# Side-chain changes in a minibinder against an archaeal DUF3368 domain-containing protein

Target, a DUF3368 domain-containing protein from Archaea: MIIFDNSVLSAFRRLKLLSNLKKLISSAIISKEVFNEYSNQWQKKIPKWIRITQPRDDIILDSIPVSLSIADLSLIRLALEHKIPIATDDKPLRQFAKNIGISIVGSLGLLKSLYQRRIIKTREEYLSFLESLQKDIYISDELMKWALEES

Starting binder: SLEEFEDKYEIDLALFILSMEPEEKAKYVLRKAKRKGLKEAAKIGKKVLKKAKKEKSEKIKKKMSKLLQEGLFYVNKGDSKEAKKTFEKILKL

Structure prediction before any mutation:
């Protein structure tokens, strides 16, 4: 099980790979705040395998950076409650989550895993998706070198 | 190595946990426990790895995978006591 932020959810929506992510991930959740961001951006329904879940109100967070939104905090609360990773490319959210022991995965790691597990079957398809992902996120030269390594 | 990229580029490889079999998950969690210096959790984690290597039931493997993901959460927090409790649940499967 994994939590999506809107950026990763929207990136895989644009790639048309949300159904492929279902094959990699047994289930996923989003907060109501992330669903509202997604709905404002997209006119289509959220996939049925992704559930909208409210976080517990009684989870106290200390030393919250001003750079984190209400949606970001909702994902932190869900991760602490369910003890599961957050999928996000947002650097402030990634850093805060790591500081409190929450596991993080990014869009690049998700995409490469789809290729490594042969859900994306050809290198040509993988490279095309990788090029499209670069339009959405910054990928350093070192990360790009890693992404281009074979399987 | 992937571990060097994880530290340098802030990539969390939690995906290895989502897509790994219980044996590979147990190896990953044990490595993280050792890197965090969680000696008691690492000792129990070795027993969990032995159980994961021998396990053939898909129903039990699914339960192990869920508890290994929960155990990684506590290992990442440095919570040796809760990581140990979670690993003990795996040994009772």
């Amino acid at each position: 099980m994994i939590i999506f932020d809107n950026s990763v959810l929207s990136a895989f929506r644009r790639l048309k790979l949300l159904s492929n992510l279902k094959k990699l991930i047994s289930s996923a959740i989003i907060s109501k705040e992330v669903f509202n961001e997604y709905s404002n951006q997209w006119q289509k329904k959220i996939p049925k395998w992704i559930r909208i879940t409210q976080p517990r109100d009684d989870i106290i967070l200390d030393s919250i950076p001003v750079s984190l939104s209400i949606a970001d905090l909702s994902l932190i609360r869900l991760a602490l409650e369910h003890k599961i990773p957050i999928a996000t490319d947002d650097k402030p959210l990634r850093q805060f989550a790591k500081n409190i022991g929450i596991s993080i995965v990014g869009s690049l790691g998700l995409l490469k895993s789809l290729y490594q597990r042969r859900i994306i079957k050809t290198r040509e398809e993988y490279l095309s998706f990788l090029e499209s992902l670069q339009k959405d996120i910054y990928i350093s030269d070192e990360l790009m070198k890693w992404a281009l390594e074979e399987s | 190595s992937l571990e060097e990229f994880e530290d340098k580029y802030e990539i969390d490889l939690a995906l290895f946990i989502l897509s790994m079999e219980p044996e590979e998950k147990a190896k990953y969690v044990l490595r993280k426990a050792k890197r965090k210096g969680l000696k008691e959790a690492a000792k129990i984690g070795k027993k969990v790895l032995k159980k994961a290597k021998k396990e053939k039931s898909e129903k039990i493997k699914k339960k192990m995978s869920k508890l290994l993901q929960e155990g990684l959460f506590y290992v990442n927090k440095g919570d040796s006591k809760e990581a140990k409790k979670t690993f003990e649940k795996i040994l009772k499967l």

All structures and binding outcomes described here were computed rather than measured.

## Round 1: Y9H+E10G+L15F+M20P

In the binder's first helix, Tyr9 hydrogen-bonded to target Glu142 and touched Leu143, while the backbone of Glu10 bonded to target Arg94. Binder Leu15, in helix 2, lay against target Val105, Gly109, Leu110 and Ser113, and binder Met20 grazed target Arg117.

The mutant looked like an improvement in predicted binding and became the parent, the design on which further changes were made. His9 kept the Leu143 contact and took over the backbone bond to Arg94; the other new residues only brushed the target. Binder Glu24 gained a salt bridge to target Arg117, which may have helped, but no single change could be credited.

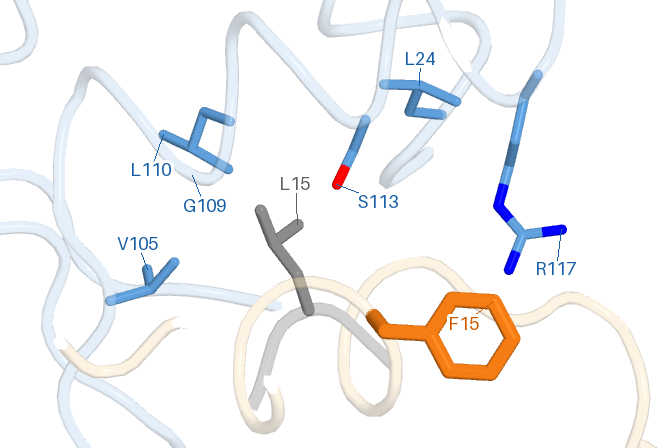
L15F, with the old side chain in gray, the new in orange, and target residues including Val105, Leu110, Ser113 and Arg117 in blue. Here and below, any dashes link polar atoms that lie close in one sampled model; the discussion ignores those that don't recur across predictions.

## Round 2: D7F+I11F+L18E+F73Y

Binder Asp7 grazed target Lys98, and loop residue Ile11 touched target Leu143. Binder Leu18 rested on target Leu24 and Ile25, and Phe73, in helix 5, on target Leu80 and Lys83.

Predicted affinity fell sharply, and no reliable complex emerged. Placing Glu18 against aliphatic side chains was a plausible cause, since burying a carboxylate is costly, but it was not tested alone.

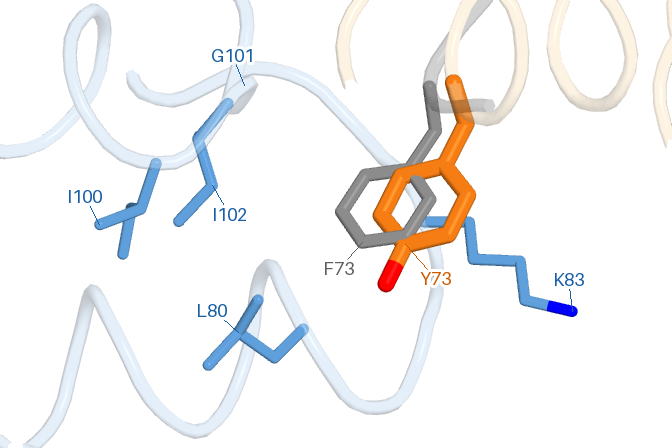
F73Y beside target Leu80, Lys83 and Ile102.

## Round 3: N76D

Asn76, in binder helix 5, lay against target Gly101 and hydrogen-bonded to its backbone and to target Ser103.

The variant was expected to bind far more weakly than the parent. Asp76 kept the Ser103 bond but lost Gly101. An amide can donate a hydrogen bond to a backbone carbonyl and a carboxylate cannot, which probably explained the loss.

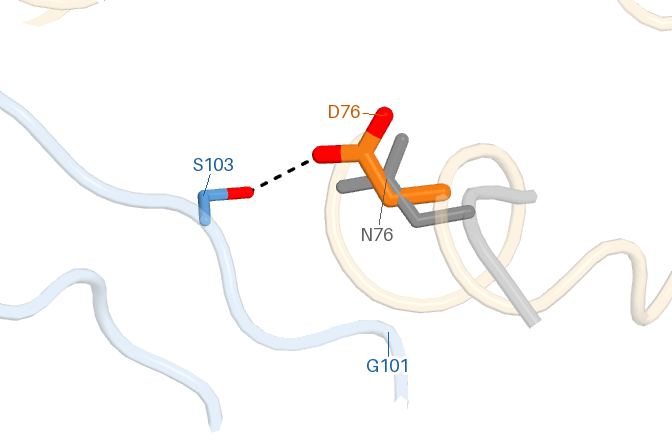
N76D with target Gly101 and Ser103.

## Round 4: K8L

Lys8, in binder helix 1, had no persistent contact with the target.

In the prediction, K8L looked like a wash, and the parent was kept. Leu8 made no lasting contact either, so the exchange of charge for hydrophobicity apparently went unnoticed by the target.

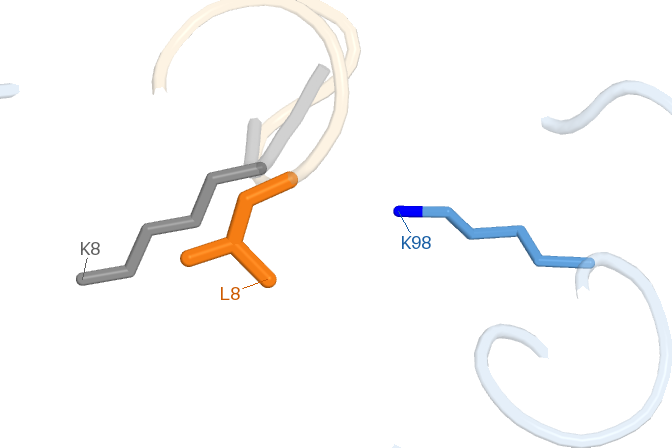
K8L and target Lys98.

## Round 5: F5K+F73W

Binder Phe5, in helix 1, nestled against target Glu142, Leu143 and Trp146. Binder Phe73 met target Leu80 and Lys83.

Modelled affinity was greatly reduced, and the binder shifted on the target. Lys5 lost the ring's contacts, while Trp73 added target Ala79 and Ile102 but binder Asn76 no longer rested on target Gly101. Losing an aromatic anchor at one site and enlarging one at the other could both have contributed.

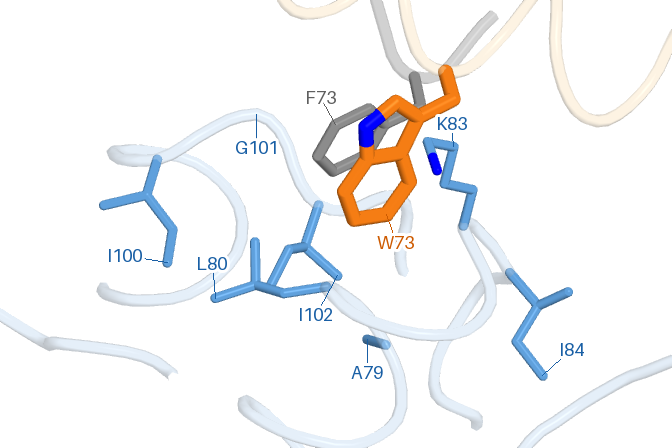
F73W with target Ala79, Leu80, Lys83 and Ile102.

## Round 6: F5W+F15W+P20L+Y74L

Binder Phe5 sat on the target patch around Trp146, and binder Tyr74 against target Lys83. Binder Phe15 skimmed target Ser113 and Arg117, and Pro20 skimmed Arg117.

Binding was expected to be far weaker than the parent's, and the complex could not be modelled with confidence. The bulkier rings may have fitted poorly, or the loop may have needed proline's rigidity.

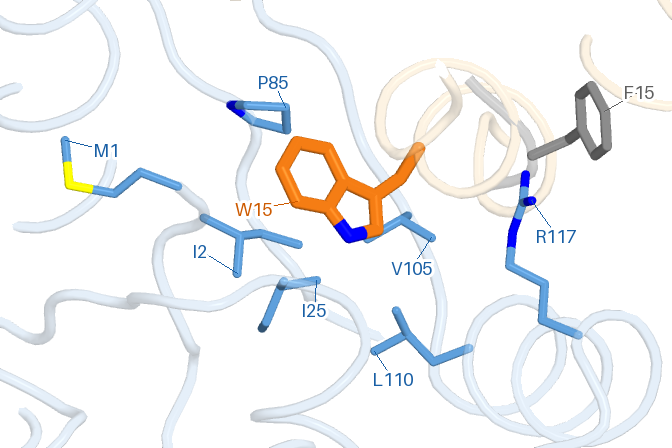
F15W, with the variant laid onto the earlier design's pose, near target Ile25, Val105, Leu110 and Arg117.

## Round 7: I11W+L72N

Binder Ile11 touched target Leu143, and Leu72, in helix 5, lightly met target Ser103.

The mutant looked like a step backward in predicted binding. Trp11 reached target Arg94, Gly106 and Leu108 as well as Leu143, and Asn72 hydrogen-bonded to Ser103, although binder Gln69 left target Pro85. These mostly added contacts did not explain the decline; an oversized indole or the loss of a helix-favoring leucine might have.

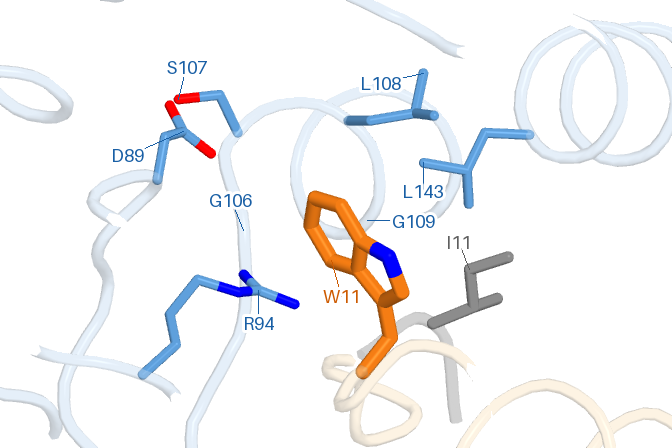
I11W, with the old binder laid onto the new pose, among target Arg94, Gly106, Leu108 and Leu143.

## Round 8: D12E

Asp12, in the loop after binder helix 1, held no stable target contact in the parent.

Predicted affinity improved, and D12E was carried forward. Glu12 showed no stable contact either, and binder Phe5 lost touch with target Glu142, so the contacts left the gain unexplained.

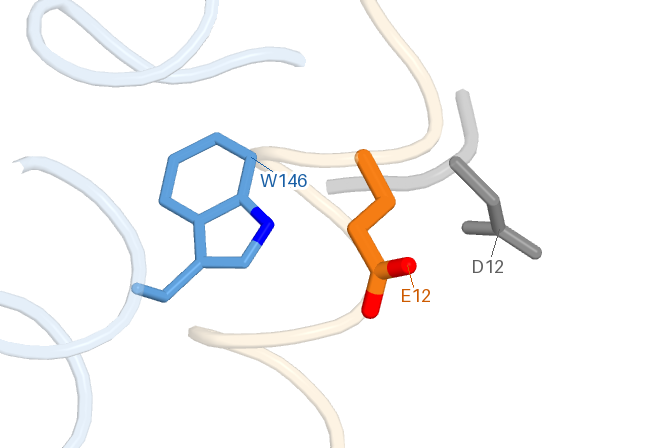
D12E and target Trp146.

## Round 9: E12R+Q69R+F73M+Y74F

Binder Glu12 had no regular partner. In helix 5, Gln69 lay on target Ile84 and Pro85, Phe73 on target Leu80, Lys83, Gly101 and Ile102, and Tyr74 on Lys83.

This variant was expected to bind much more weakly than the parent, and its placement was uncertain. Arg69 brought positive charge near target Lys83 and Met73 gave up a flat ring, either of which could have hurt.

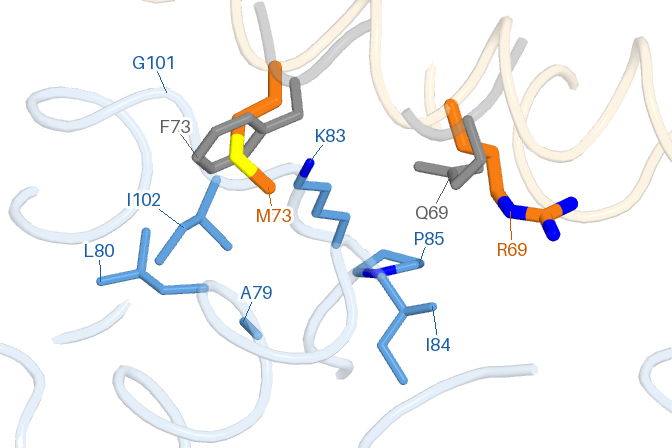
F73M and Q69R with target Leu80, Lys83, Ile84 and Pro85.

## Round 10: E4R+G10S+A14V+L18V

Binder Glu4 had no settled contact, and Gly10 grazed target Ile104. In binder helix 2, Ala14 faced target Val105 and Gly109, and Leu18 faced target Ile2 and Ile25.

The prediction showed a large step backward, with the binder repositioned. Arg4 came near the like charge of target Arg14, Ser10 bonded to target Arg94, Val14 added target Leu110, and Val18 moved to target Leu24 and Arg117. Binder Phe15 lost its hold on target Ser113 and Arg117. Beta-branched valines suit helices poorly and may have disturbed helix 2.

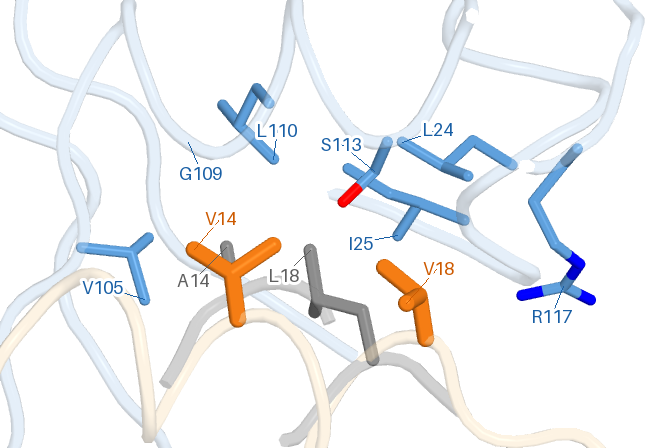
A14V and L18V with target Leu24, Ile25, Val105 and Gly109.

## Round 11: E6D+D7Q+F15H+E70A

Binder Glu6 brushed target Lys98, Asp7 had no firm contact, and Glu70 lay along target Lys83. Binder Phe15 rested on target Gln116 and Arg117, its backbone bonded to Ser113 and Arg117.

Computed affinity dropped steeply. Asp6 formed a salt bridge with Lys98, Gln7 touched target Leu143, and His15 bonded to Gln116 and, through its backbone, Arg117. Ala70 hardly reached Lys83. The polar gains apparently failed to replace the lost side-chain packing.

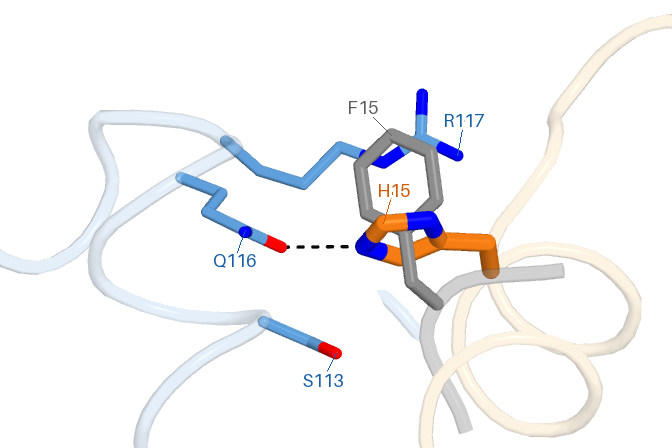
F15H with target Ser113, Gln116 and Arg117.

## Round 12: I11A+E12Q+E70K+F73P

Binder Ile11 only grazed target Leu143, and Glu12 lacked a consistent contact. Binder Glu70 and Phe73 both met target Lys83, with Phe73 also covering Leu80, Gly101 and Ile102.

Far weaker binding than the parent's was expected, and no dependable arrangement was found. Proline probably disrupted helix 5 as well as removing the ring, and Lys70 may have repelled Lys83.

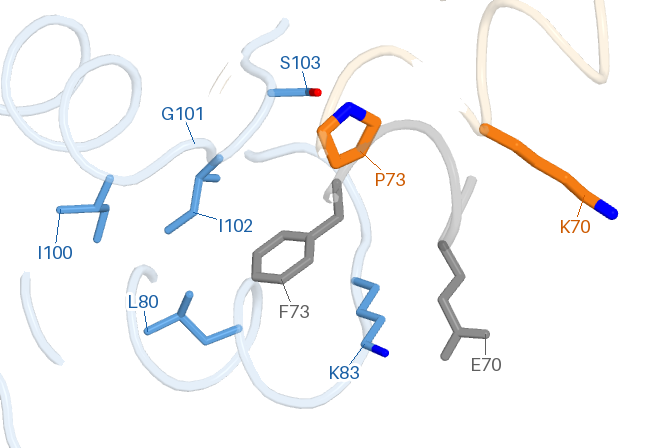
F73P and E70K near target Leu80, Lys83 and Ile102.

## Round 13: Q69T+F73Y

Binder Gln69 touched target Ile84 and Pro85, one helical turn from where Phe73 met target Leu80, Lys83, Gly101 and Ile102.

The mutant looked about even with the parent in predicted binding and was not adopted. Thr69 kept Ile84, and Tyr73 kept all but Ile102. A six-membered ring seemed to suffice here, suggesting that round 2's loss arose mainly from its other changes.

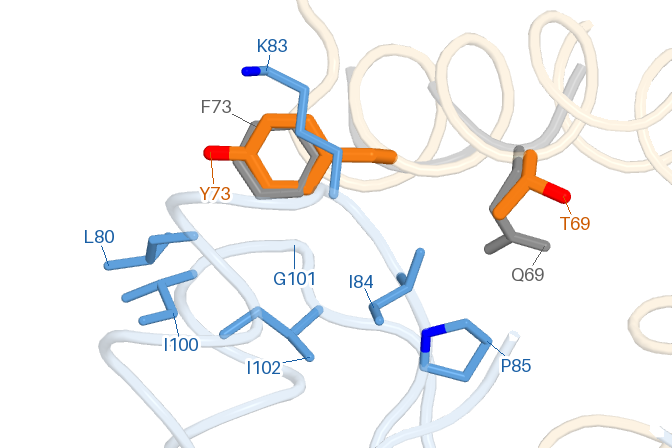
F73Y and Q69T with target Leu80, Lys83, Ile84 and Pro85.

## Round 14: E3L+E6R

In binder helix 1, Glu3 made no sustained contact, and Glu6 just reached target Lys98.

Predicted affinity was severely reduced. Leu3 stayed clear, while Arg6 lay on target Trp146 and formed a salt bridge with Glu149. These favorable-looking contacts did not account for the result, though removing acidic residues may have weakened attraction to the target's basic ones.

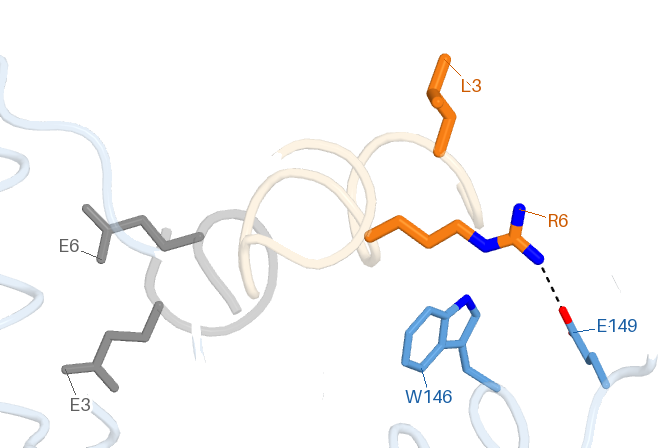
E6R and E3L, with the old binder laid onto the new pose, near target Trp146 and Glu149.

## Round 15: I11F+G45A

Binder Ile11 made only glancing contact with target Leu143, and Gly45, in helix 4, had no regular target contact.

The variant was expected to bind more strongly and became the parent. Phe11 spread across target Arg94, Ile104, Val105, Leu143 and Trp146. It may have filled a hollow that isoleucine left open and tryptophan, lying differently, fitted less well. Ala45 made no contact but could have stabilized its helix, so the credit could not be divided. Phe11 also now seemed an unlikely culprit in round 2.

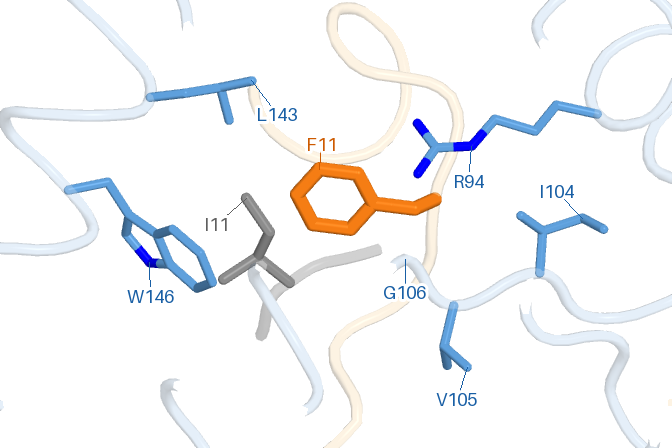
I11F, with the old binder laid onto the new pose, among target Arg94, Ile104, Val105, Leu143 and Trp146.

## Round 16: F15Q+F73K

Binder Phe15 leaned on target Gln116 and Arg117, with a backbone bond to the latter. Binder Phe73 covered target Leu80, Lys83, Gly101 and Ile102.

In the model this looked like a major setback, with no trustworthy binding geometry. Both rings had given way to flexible polar chains, which probably covered these surfaces poorly, and Lys73 could also have repelled Lys83.

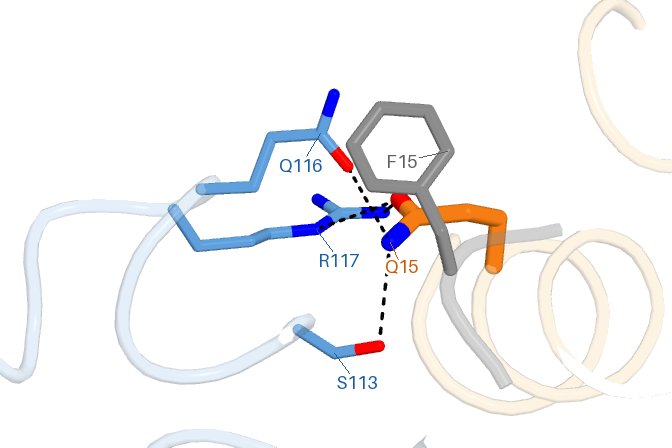
F15Q beside target Ser113, Gln116 and Arg117.

## Round 17: L13N+K32R

Binder Leu13, in the loop before helix 2, touched target Trp146. Lys32, in helix 3, had no enduring target contact.

Modelled affinity rose, and both changes were kept. Neither new residue held a target contact. Binder Phe5 regained target Glu142, while binder Lys8 stopped packing against it and Phe11 left target Arg94. The contacts offered no clear explanation, though asparagine may have suited the loop's shape.

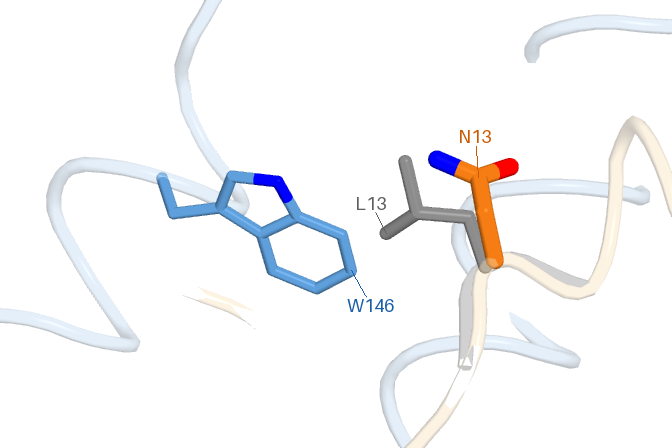
L13N and target Trp146.

## Round 18: F73W

Binder Phe73 still lay against target Leu80, Lys83, Gly101 and Ile102.

The variant was expected to bind far more weakly than the parent. Trp73 traded Gly101 for target Ala79, and binder Lys77 gained a bond to the backbone of target Ile100. However, binder Gln69 left target Pro85, and the salt bridge from binder Asp7 to target Lys98 broke. The indole was probably too large for a site that had accepted tyrosine, and it may likewise have contributed in round 5.

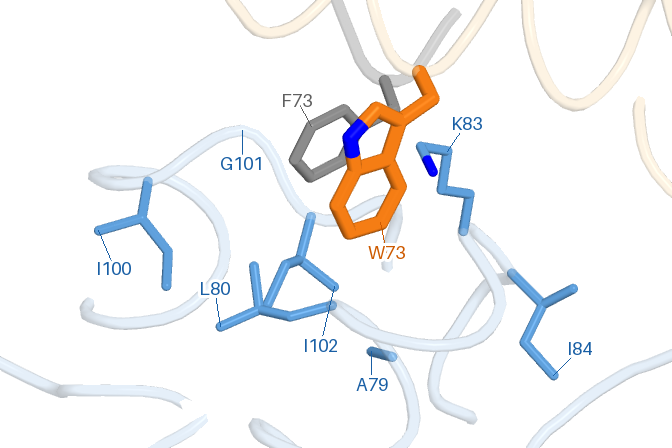
F73W with target Ala79, Leu80, Lys83, Gly101 and Ile102.

## What the predictions favor

The best design came from round 17 and carried Y9H+E10G+I11F+D12E+L13N+L15F+M20P+K32R+G45A. Its interface was modelled with confidence, and its predicted binding was far better than the starting binder's.

Final binder: SLEEFEDKHGFENAFFILSPEPEEKAKYVLRRAKRKGLKEAAKIAKKVLKKAKKEKSEKIKKKMSKLLQEGLFYVNKGDSKEAKKTFEKILKL

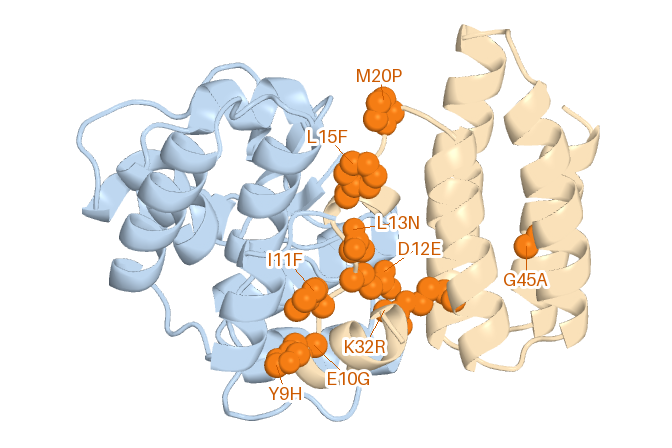
The final complex, with the target in pale blue, the binder in pale orange and side chains that differ from the start as orange spheres.

The predictions favored medium-sized aromatic rings on the binder: Phe5 and Phe11 on target Leu143 and Trp146, Phe15 against target Gln116 and Arg117, and Phe73, or possibly tyrosine, between target Leu80, Lys83 and Ile102. Helix 2 added a small Ala14 and aliphatic Ile17 by target Val105, and Leu18 on target Ile2 and Ile25.

Among polar residues, binder position 76 favored an amide able to bond with target Gly101 and Ser103. Position 12 favored glutamate over aspartate, and in the final model it bonded to target Ser103 and paired backbones with Ile104. Binder Asp7, Lys8 and Glu24 formed salt bridges with target Lys98, Glu142 and Arg117, respectively.

The clearest things to avoid in the binder were tryptophan at 73 and aspartate at 76, each tested alone. Combined changes also cautioned against polar replacements for the rings, charge at 18, valines in helix 2, proline in helix 5 and positive charge near target Lys83. Extra contacts alone did not assure better predicted binding.